# Mutating a minibinder against a Solibacillus peptidylprolyl isomerase

The starting design was a 63-residue minibinder that laid two helices and their connecting loop against a peptidylprolyl isomerase from an unclassified Solibacillus. All structures and outcomes here were computed, and none was measured.

Target sequence: MRRILFLGLLTLFLLTGCNSSTLSFSEIENVPKNVQSTINTDNTLQLIYKDENSYYVVFHSSGIVTGNVVFTDRTLTIQFEVQDEDKHPLKQHVYILERDPVQEMIAVTVNGKSTHFDNFTTGL

Starting binder: SEEEEKAIEELIEFLIKEQEKLNKMINYKEKRNGIKYLDLDDFIEVAKKIEEKAKELIEKLKQ

Co-folded model of the target and the binder:
């Protein structure tokens, strides 16, 4: 009886440790009007407040963009990879970033190069 | 009313100043690998203040 409870407790502990679904980085096509009004094509990279644990990230590029996020050392790093730059029309890419509160810092790279947000706004 | 218009103008001026403050809060730090980062808690704190004031302005504009 006690050994079964111990195994059951271990199983529950393992299940609670596996859920990292609170971190996501997803491109959206339908941008809310209040968010769109804050976006300026002159800003290459913009961070927009949505909520304590959720943000819009805007990236303008004339190339083919692939984006992902990694977490290490309390830092979320958004990694953009851009191919065929200047060979395509300038395109607006809008992402929703969802974080866990332990992810306290944010950084961005474009083709491995540290890149700054050009602008910070709210999603009024 | 003239009083309401002045209040809206004051809120707009406040929002502009808070937006400028938000952009000035970008004190990037650098990790050993040369990657620069910023603290989200600082961004959130200012953004919440801006959001609260913007909501007040929007409600006044609807009246």
């Amino acid at each position: 009886m006690r050994r079964i409870l111990f195994l059951g407790l271990l199983t529950l502990f393992l299940l609670t440790g596996c859920n990292s679904s609170t971190l996501s980085f997803s491109e959206i096509e339908n941008v809310p009007k209040n968010v769109q009004s804050t976006i300026n094509t002159d800003n290459t990279l913009q961070l927009i407040y949505k909520d304590e644990n959720s943000y819009y990230v805007v990236f303008h590029s004339s190339g083919i963009v692939t984006g992902n996020v990694v977490f290490t050392d309390r830092t979320l790093t958004i990694q953009f990879e851009v191919q065929d730059e200047d060979k395509h029309p300038l395109k607006q890419h809008v992402y929703i970033l969802e974080r866990d509160p332990v992810q306290e810092m944010i950084a961005v790279t474009v083709n491995g190069k540290s890149t700054h947000f050009d602008n910070f706004t709210t999603g009024l | 009313s003239e009083e309401e218009e002045k209040a809206i103008e004051e809120l707009i001026e406040f929002l502009i100043k808070e937006q400028e403050k938000l952009n000035k809060m970008i004190n990037y730090k650098e990790k050993r690998n040369g990657i620069k980062y910023l603290d989200l808690d600082d961004f959130i704190e200012v953004a919440k203040k801006i959001e609260e004031k913007a909501k007040e302005l929007i409600e006044k504009l609807k009246q």

Binder helix 1 set L22 and I26 against target F120. In the loop, binder L38 paired its backbone with that of target I106. Helix 2 placed L40 near target Y55 and R99, and F43 against target L47, I48, Y49, Y55 and F120.

Each mutant was made from, and compared with, the best design so far, called the reference. All mutations were in the binder.

## 1. L38→I

L38→I likely favored complex formation, and the mutant became the reference. Isoleucine kept the backbone hydrogen bond to target I106 and the packing against I106 and F120, but left F117. Binder Y37 gained contact with target A107. A β-branched side chain may have suited this strand-like stretch of loop.

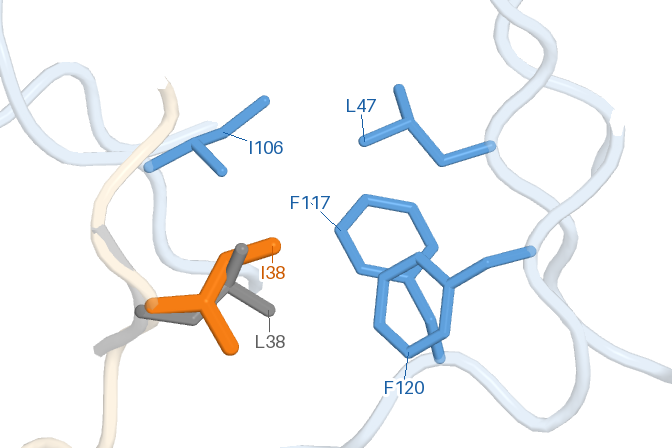
L38→I beside target L47, I106, F117 and F120, with the old side chain gray, the new one orange and target residues blue. Here and below, any dashes link polar atoms that lie close in one sampled model; some don't hold up in repeat predictions, and the text doesn't count them.

## 2. L22→V and F43→M

The binder bearing L22→V and F43→M was predicted to engage the target about as tightly as the reference, which stayed in place. Valine still met target F120 but traded T121 for T122. Methionine reached all of phenylalanine's partners, suggesting that a long, flexible hydrophobic chain could replace the ring in this setting.

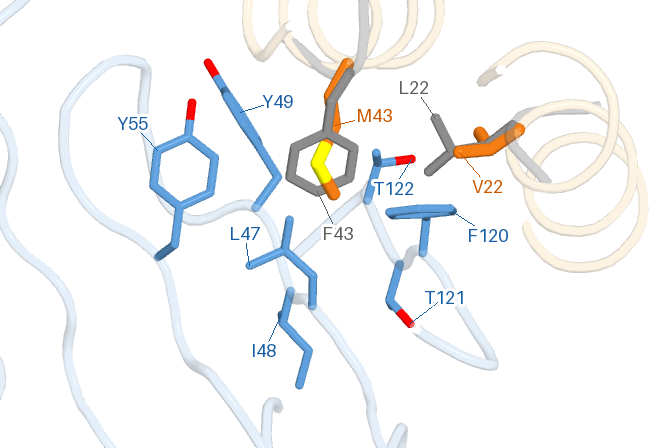
F43→M and L22→V with target Y49, Y55, F120 and their neighbors.

## 3. I26→M, N27→Q and I44→S

With I26→M, N27→Q and I44→S, predicted binding went up, and all three were carried forward. Binder position 26 stayed against target F120, while 27 still had no lasting contact. Where isoleucine had packed against target Y49, E52 and Y55, serine kept Y49 and hydrogen-bonded to Y55. Binder D41 also gained a salt bridge to target R99. These polar pairings may have helped, although no mutation was tested alone.

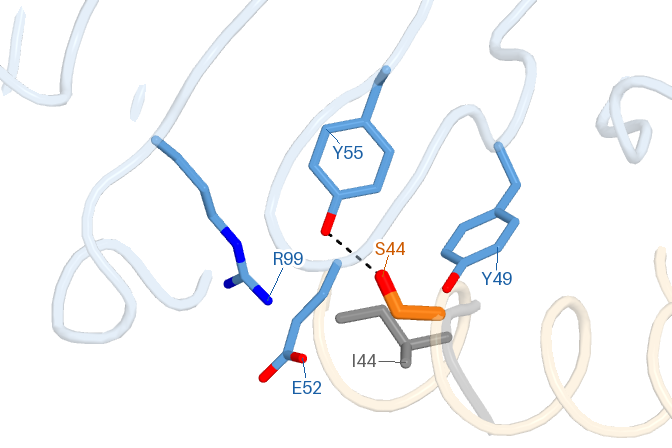
I44→S with target Y49, E52, Y55 and R99.

## 4. L40→K and F43→V

For the L40→K and F43→V mutant, binding was expected to be far weaker than the reference's, and it was dropped. It could not be placed reliably on the target, so its contacts were unknown. Leucine and phenylalanine had covered the largely hydrophobic surface around target Y55 and I106, which a charge and a shorter side chain probably suited poorly.

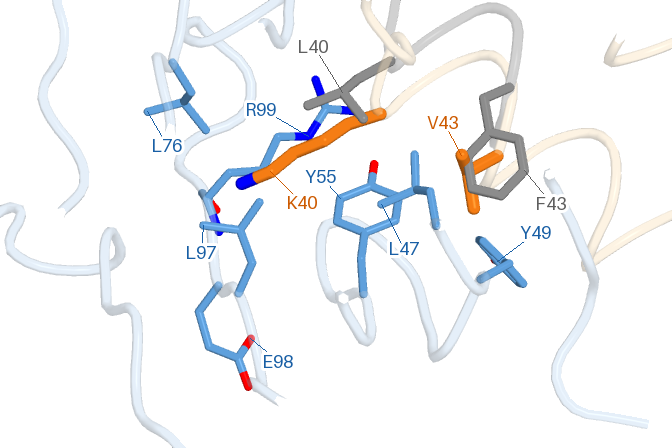
L40→K and F43→V laid onto the earlier design's pose, near target L47, Y49, Y55 and R99.

## 5. E30→Q

For the E30→Q mutant, the computed strength of binding persisted, and the reference was unchanged. Neither side chain made steady contact from helix 1, consistent with the charge mattering little. Binder Q19 lost its hydrogen bond to the target F120 backbone without evident cost.

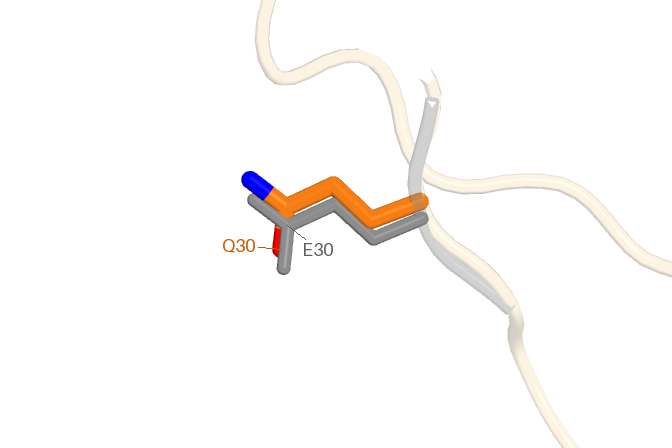
E30→Q, with no target residue near enough to draw.

## 6. I35→S and F43→V

The binder carrying I35→S and F43→V greatly underperformed the reference in predicted binding and was discarded. In the loop, serine gave up only glancing contacts. On helix 2, valine kept target F120 but lost L47, I48, Y49 and Y55. Its short reach seemed the likelier cause.

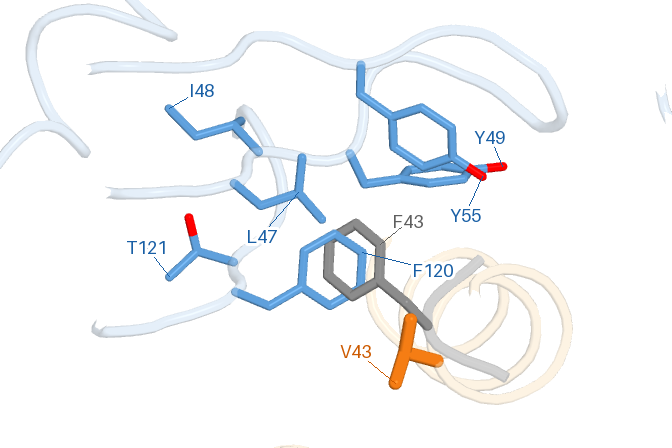
F43→V with target L47, I48, Y49, Y55 and F120.

## 7. L15→A

L15→A likely left complex formation about unaffected and was not adopted. Both leucine and alanine merely grazed target L124 from helix 1, so there was apparently little packing to lose.

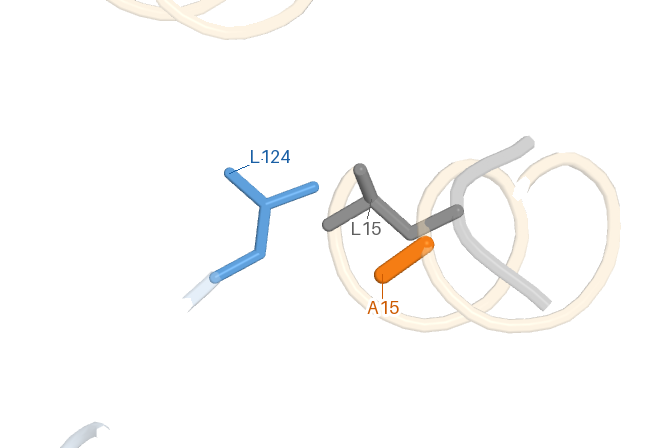
L15→A beside target L124.

## 8. L15→F, Q19→N and K31→V

The binder bearing L15→F, Q19→N and K31→V was modelled as engaging the target less tightly, so the reference stood. Phenylalanine rested against target L124, but the shorter asparagine lost glutamine's hydrogen bond to the F120 backbone. Valine gave up lysine's salt bridge to target D73 and hydrogen bonds to D73 and T75. The polar losses along helix 1 plausibly outweighed the added packing.

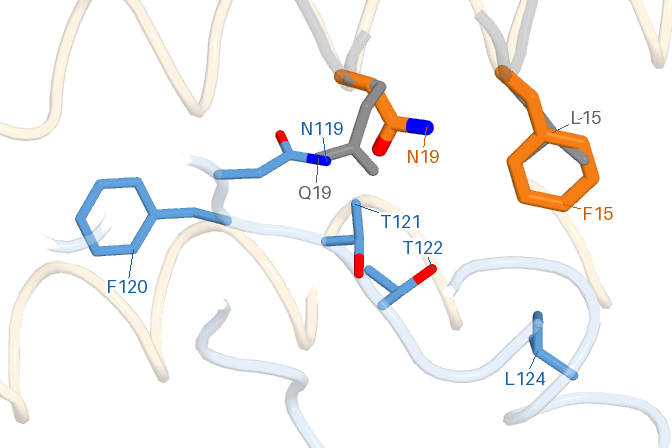
Q19→N and L15→F with target F120, T121, T122 and L124.

## 9. I35→W, K48→I and I50→T

With I35→W, K48→I and I50→T, predicted binding went down, and none was kept. Tryptophan reached target T109, but neighboring binder K36 lost its backbone hydrogen bond to target S114. On helix 2, positions 48 and 50 now only brushed target Y49 and T122, respectively. A disturbed loop or thinner helix packing could each have contributed.

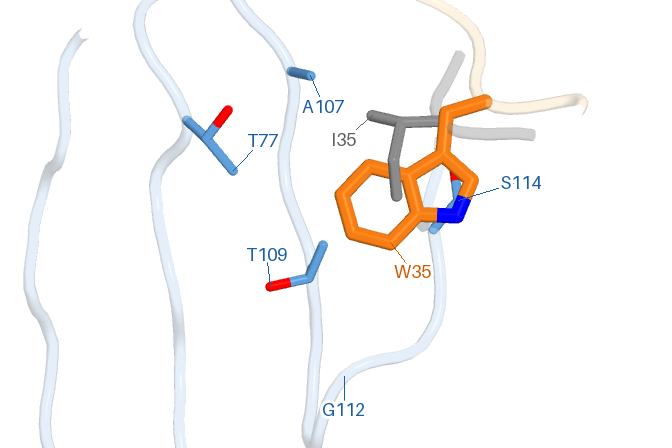
I35→W near target A107, T109 and S114.

## 10. M26→L and F43→M

For the M26→L and F43→M mutant, binding was expected to be weaker than the reference's, and it was set aside. Position 26 shifted from target F120 to N119. Binder M43 retained only target F120, whereas in mutant 2 it had covered the whole patch. Its ability to replace phenylalanine apparently depended on the surrounding sequence.

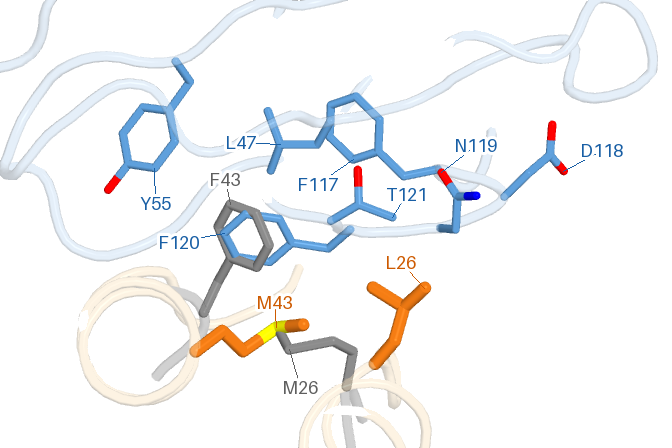
F43→M and M26→L with target L47, Y55, N119 and F120.

## 11. K36→R and L40→V

With K36→R and L40→V, the predicted strength of binding held about level, and neither was adopted. Arginine kept the loop's backbone hydrogen bond to target S114 but lost H116. Valine preserved the backbone bond to target E104 and the packing against Y55, R99 and I106, which may have sufficed here.

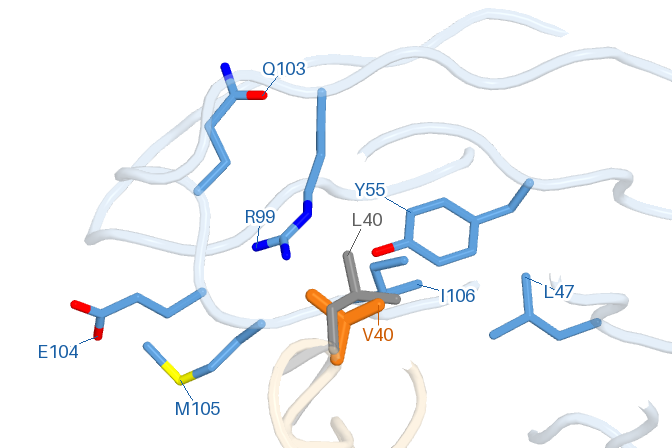
L40→V among target Y55, R99, E104 and I106.

## 12. E30→Q and D39→S

The binder carrying E30→Q and D39→S outperformed the reference in computed binding and replaced it. Position 30 still lacked a steady partner, and loop position 39 only skimmed target E104 and M105, before and after. Because E30→Q alone had been neutral, D39→S or the combination probably mattered. Direct contacts did not explain the gain, although removing a negative charge near target E104 may have eased repulsion, even as binder D41 drew close to it.

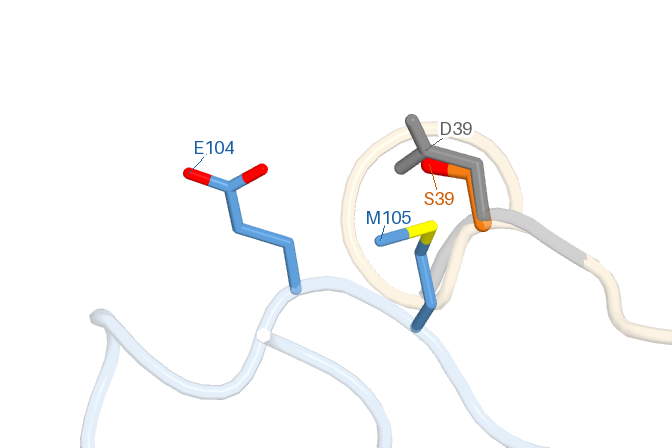
D39→S beside target E104 and M105.

## 13. A47→M and I50→R

A47→M with I50→R likely disfavored complex formation by a large margin, and the pair was rejected. Alanine had touched only target Y49, whereas methionine also reached F120, T121 and T122. Arginine lost isoleucine's contact with target T122, and binder L22 left target F120 and T121. The added bulk on helix 2 may have crowded helix 1 away from this strand.

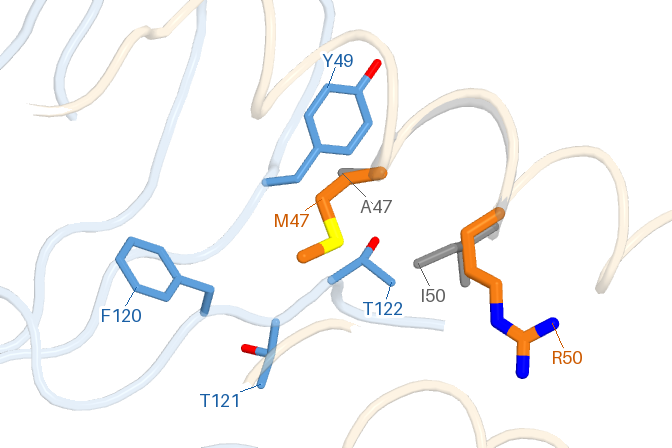
A47→M and I50→R with target Y49, F120, T121 and T122.

## 14. Q19→I and I35→G

The binder bearing Q19→I and I35→G was predicted to engage the target more tightly and became the reference. Isoleucine kept target T121 and replaced glutamine's hydrogen bonds to T122 with packing, as threonine's methyl group permits. Glycine made only faint contact but may have let the loop relax. Binder Q27 gained a hydrogen bond to the target D118 backbone and contact with F120, and binder Q30 met target H116, so the benefit may have been partly indirect.

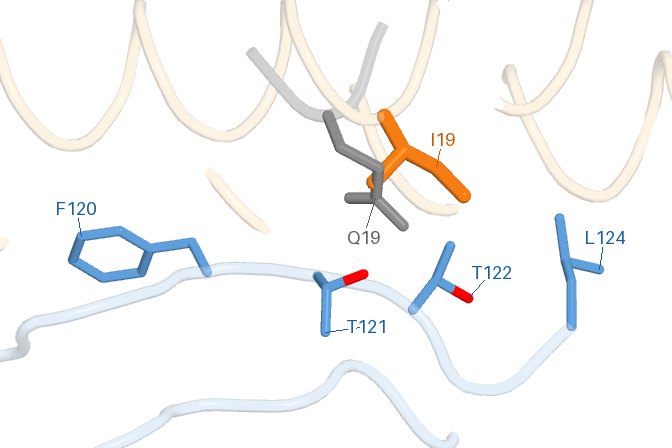
Q19→I with target F120, T121, T122 and L124.

## 15. M26→L, I38→M and L40→I

With M26→L, I38→M and L40→I, modelled binding went down, and the reference was retained. Leucine stayed against target F120, methionine added target L47, and isoleucine added target L76 and E104 to its packing. However, binder I19, L22 and Q27 lost contact with target T122, T121 and F120, respectively. Loosening helix 1 may have cost more than the new packing returned.

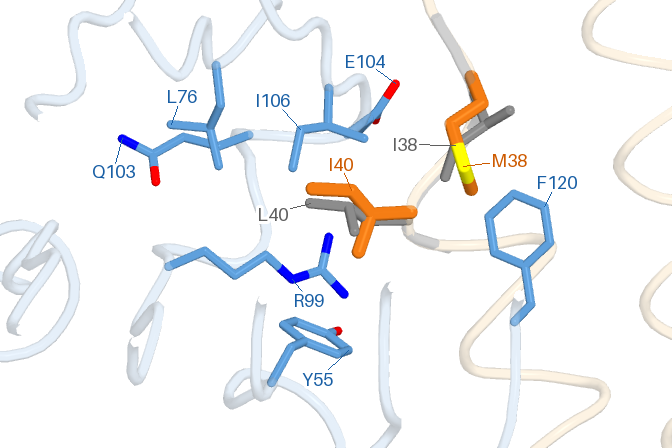
L40→I and I38→M with target Y55, L76, I106 and F120.

## 16. M26→L and L40→V

For the M26→L and L40→V mutant, binding was expected to be far weaker than the reference's, and it was not kept. Leucine still touched target F120, but valine lost target Y55. Binder D41 lost its salt bridge to target R99, and binder S44 left target Y49. Since L40→V had been tolerated in mutant 11, the cost probably involved M26→L or the changed background.

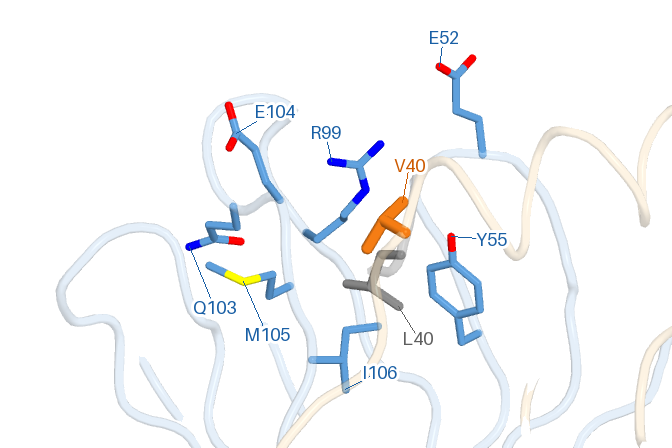
L40→V near target Y55, R99, M105 and I106.

## The final design and what the target wants

Mutant 14 was the best design, with a confidently modelled interface and far better predicted binding than the start. It carried Q19→I, I26→M, N27→Q, E30→Q, I35→G, L38→I, D39→S and I44→S.

Final binder: SEEEEKAIEELIEFLIKEIEKLNKMMQYKQKRNGGKYISLDDFSEVAKKIEEKAKELIEKLKQ

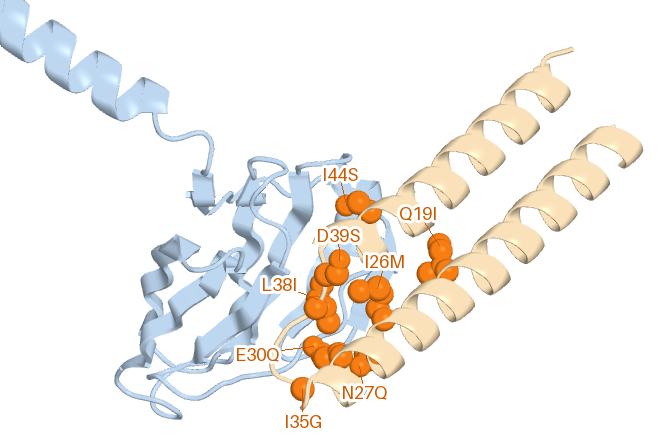
The final complex, with the target pale blue, the binder pale orange and side chains that differ from the start as orange spheres.

The predictions favored a hydrophobic center: binder F43 spanning target L47, Y49, Y55 and F120, with binder I38 and L40 adding packing and backbone bonds to target I106 and E104. On helix 1, they favored I19 against target T121 and T122, and M26 against target F120. Around this center, the preferred binder had a small hydroxyl at 44 for target Y55, D41 for target R99, glutamines at 27 and 30, glycine at 35 and uncharged serine at 39. Of the adopted mutations, only L38→I showed a benefit on its own.

The predictions argued against valine at 43, lysine at 40, leucine at 26, and bulk at 47 combined with charge at 50, although each was tried only alongside other mutations. Methionine at 43 and valine at 40 were tolerated in one setting each. Extra local packing was not favored when contacts elsewhere along the interface paid too much for it.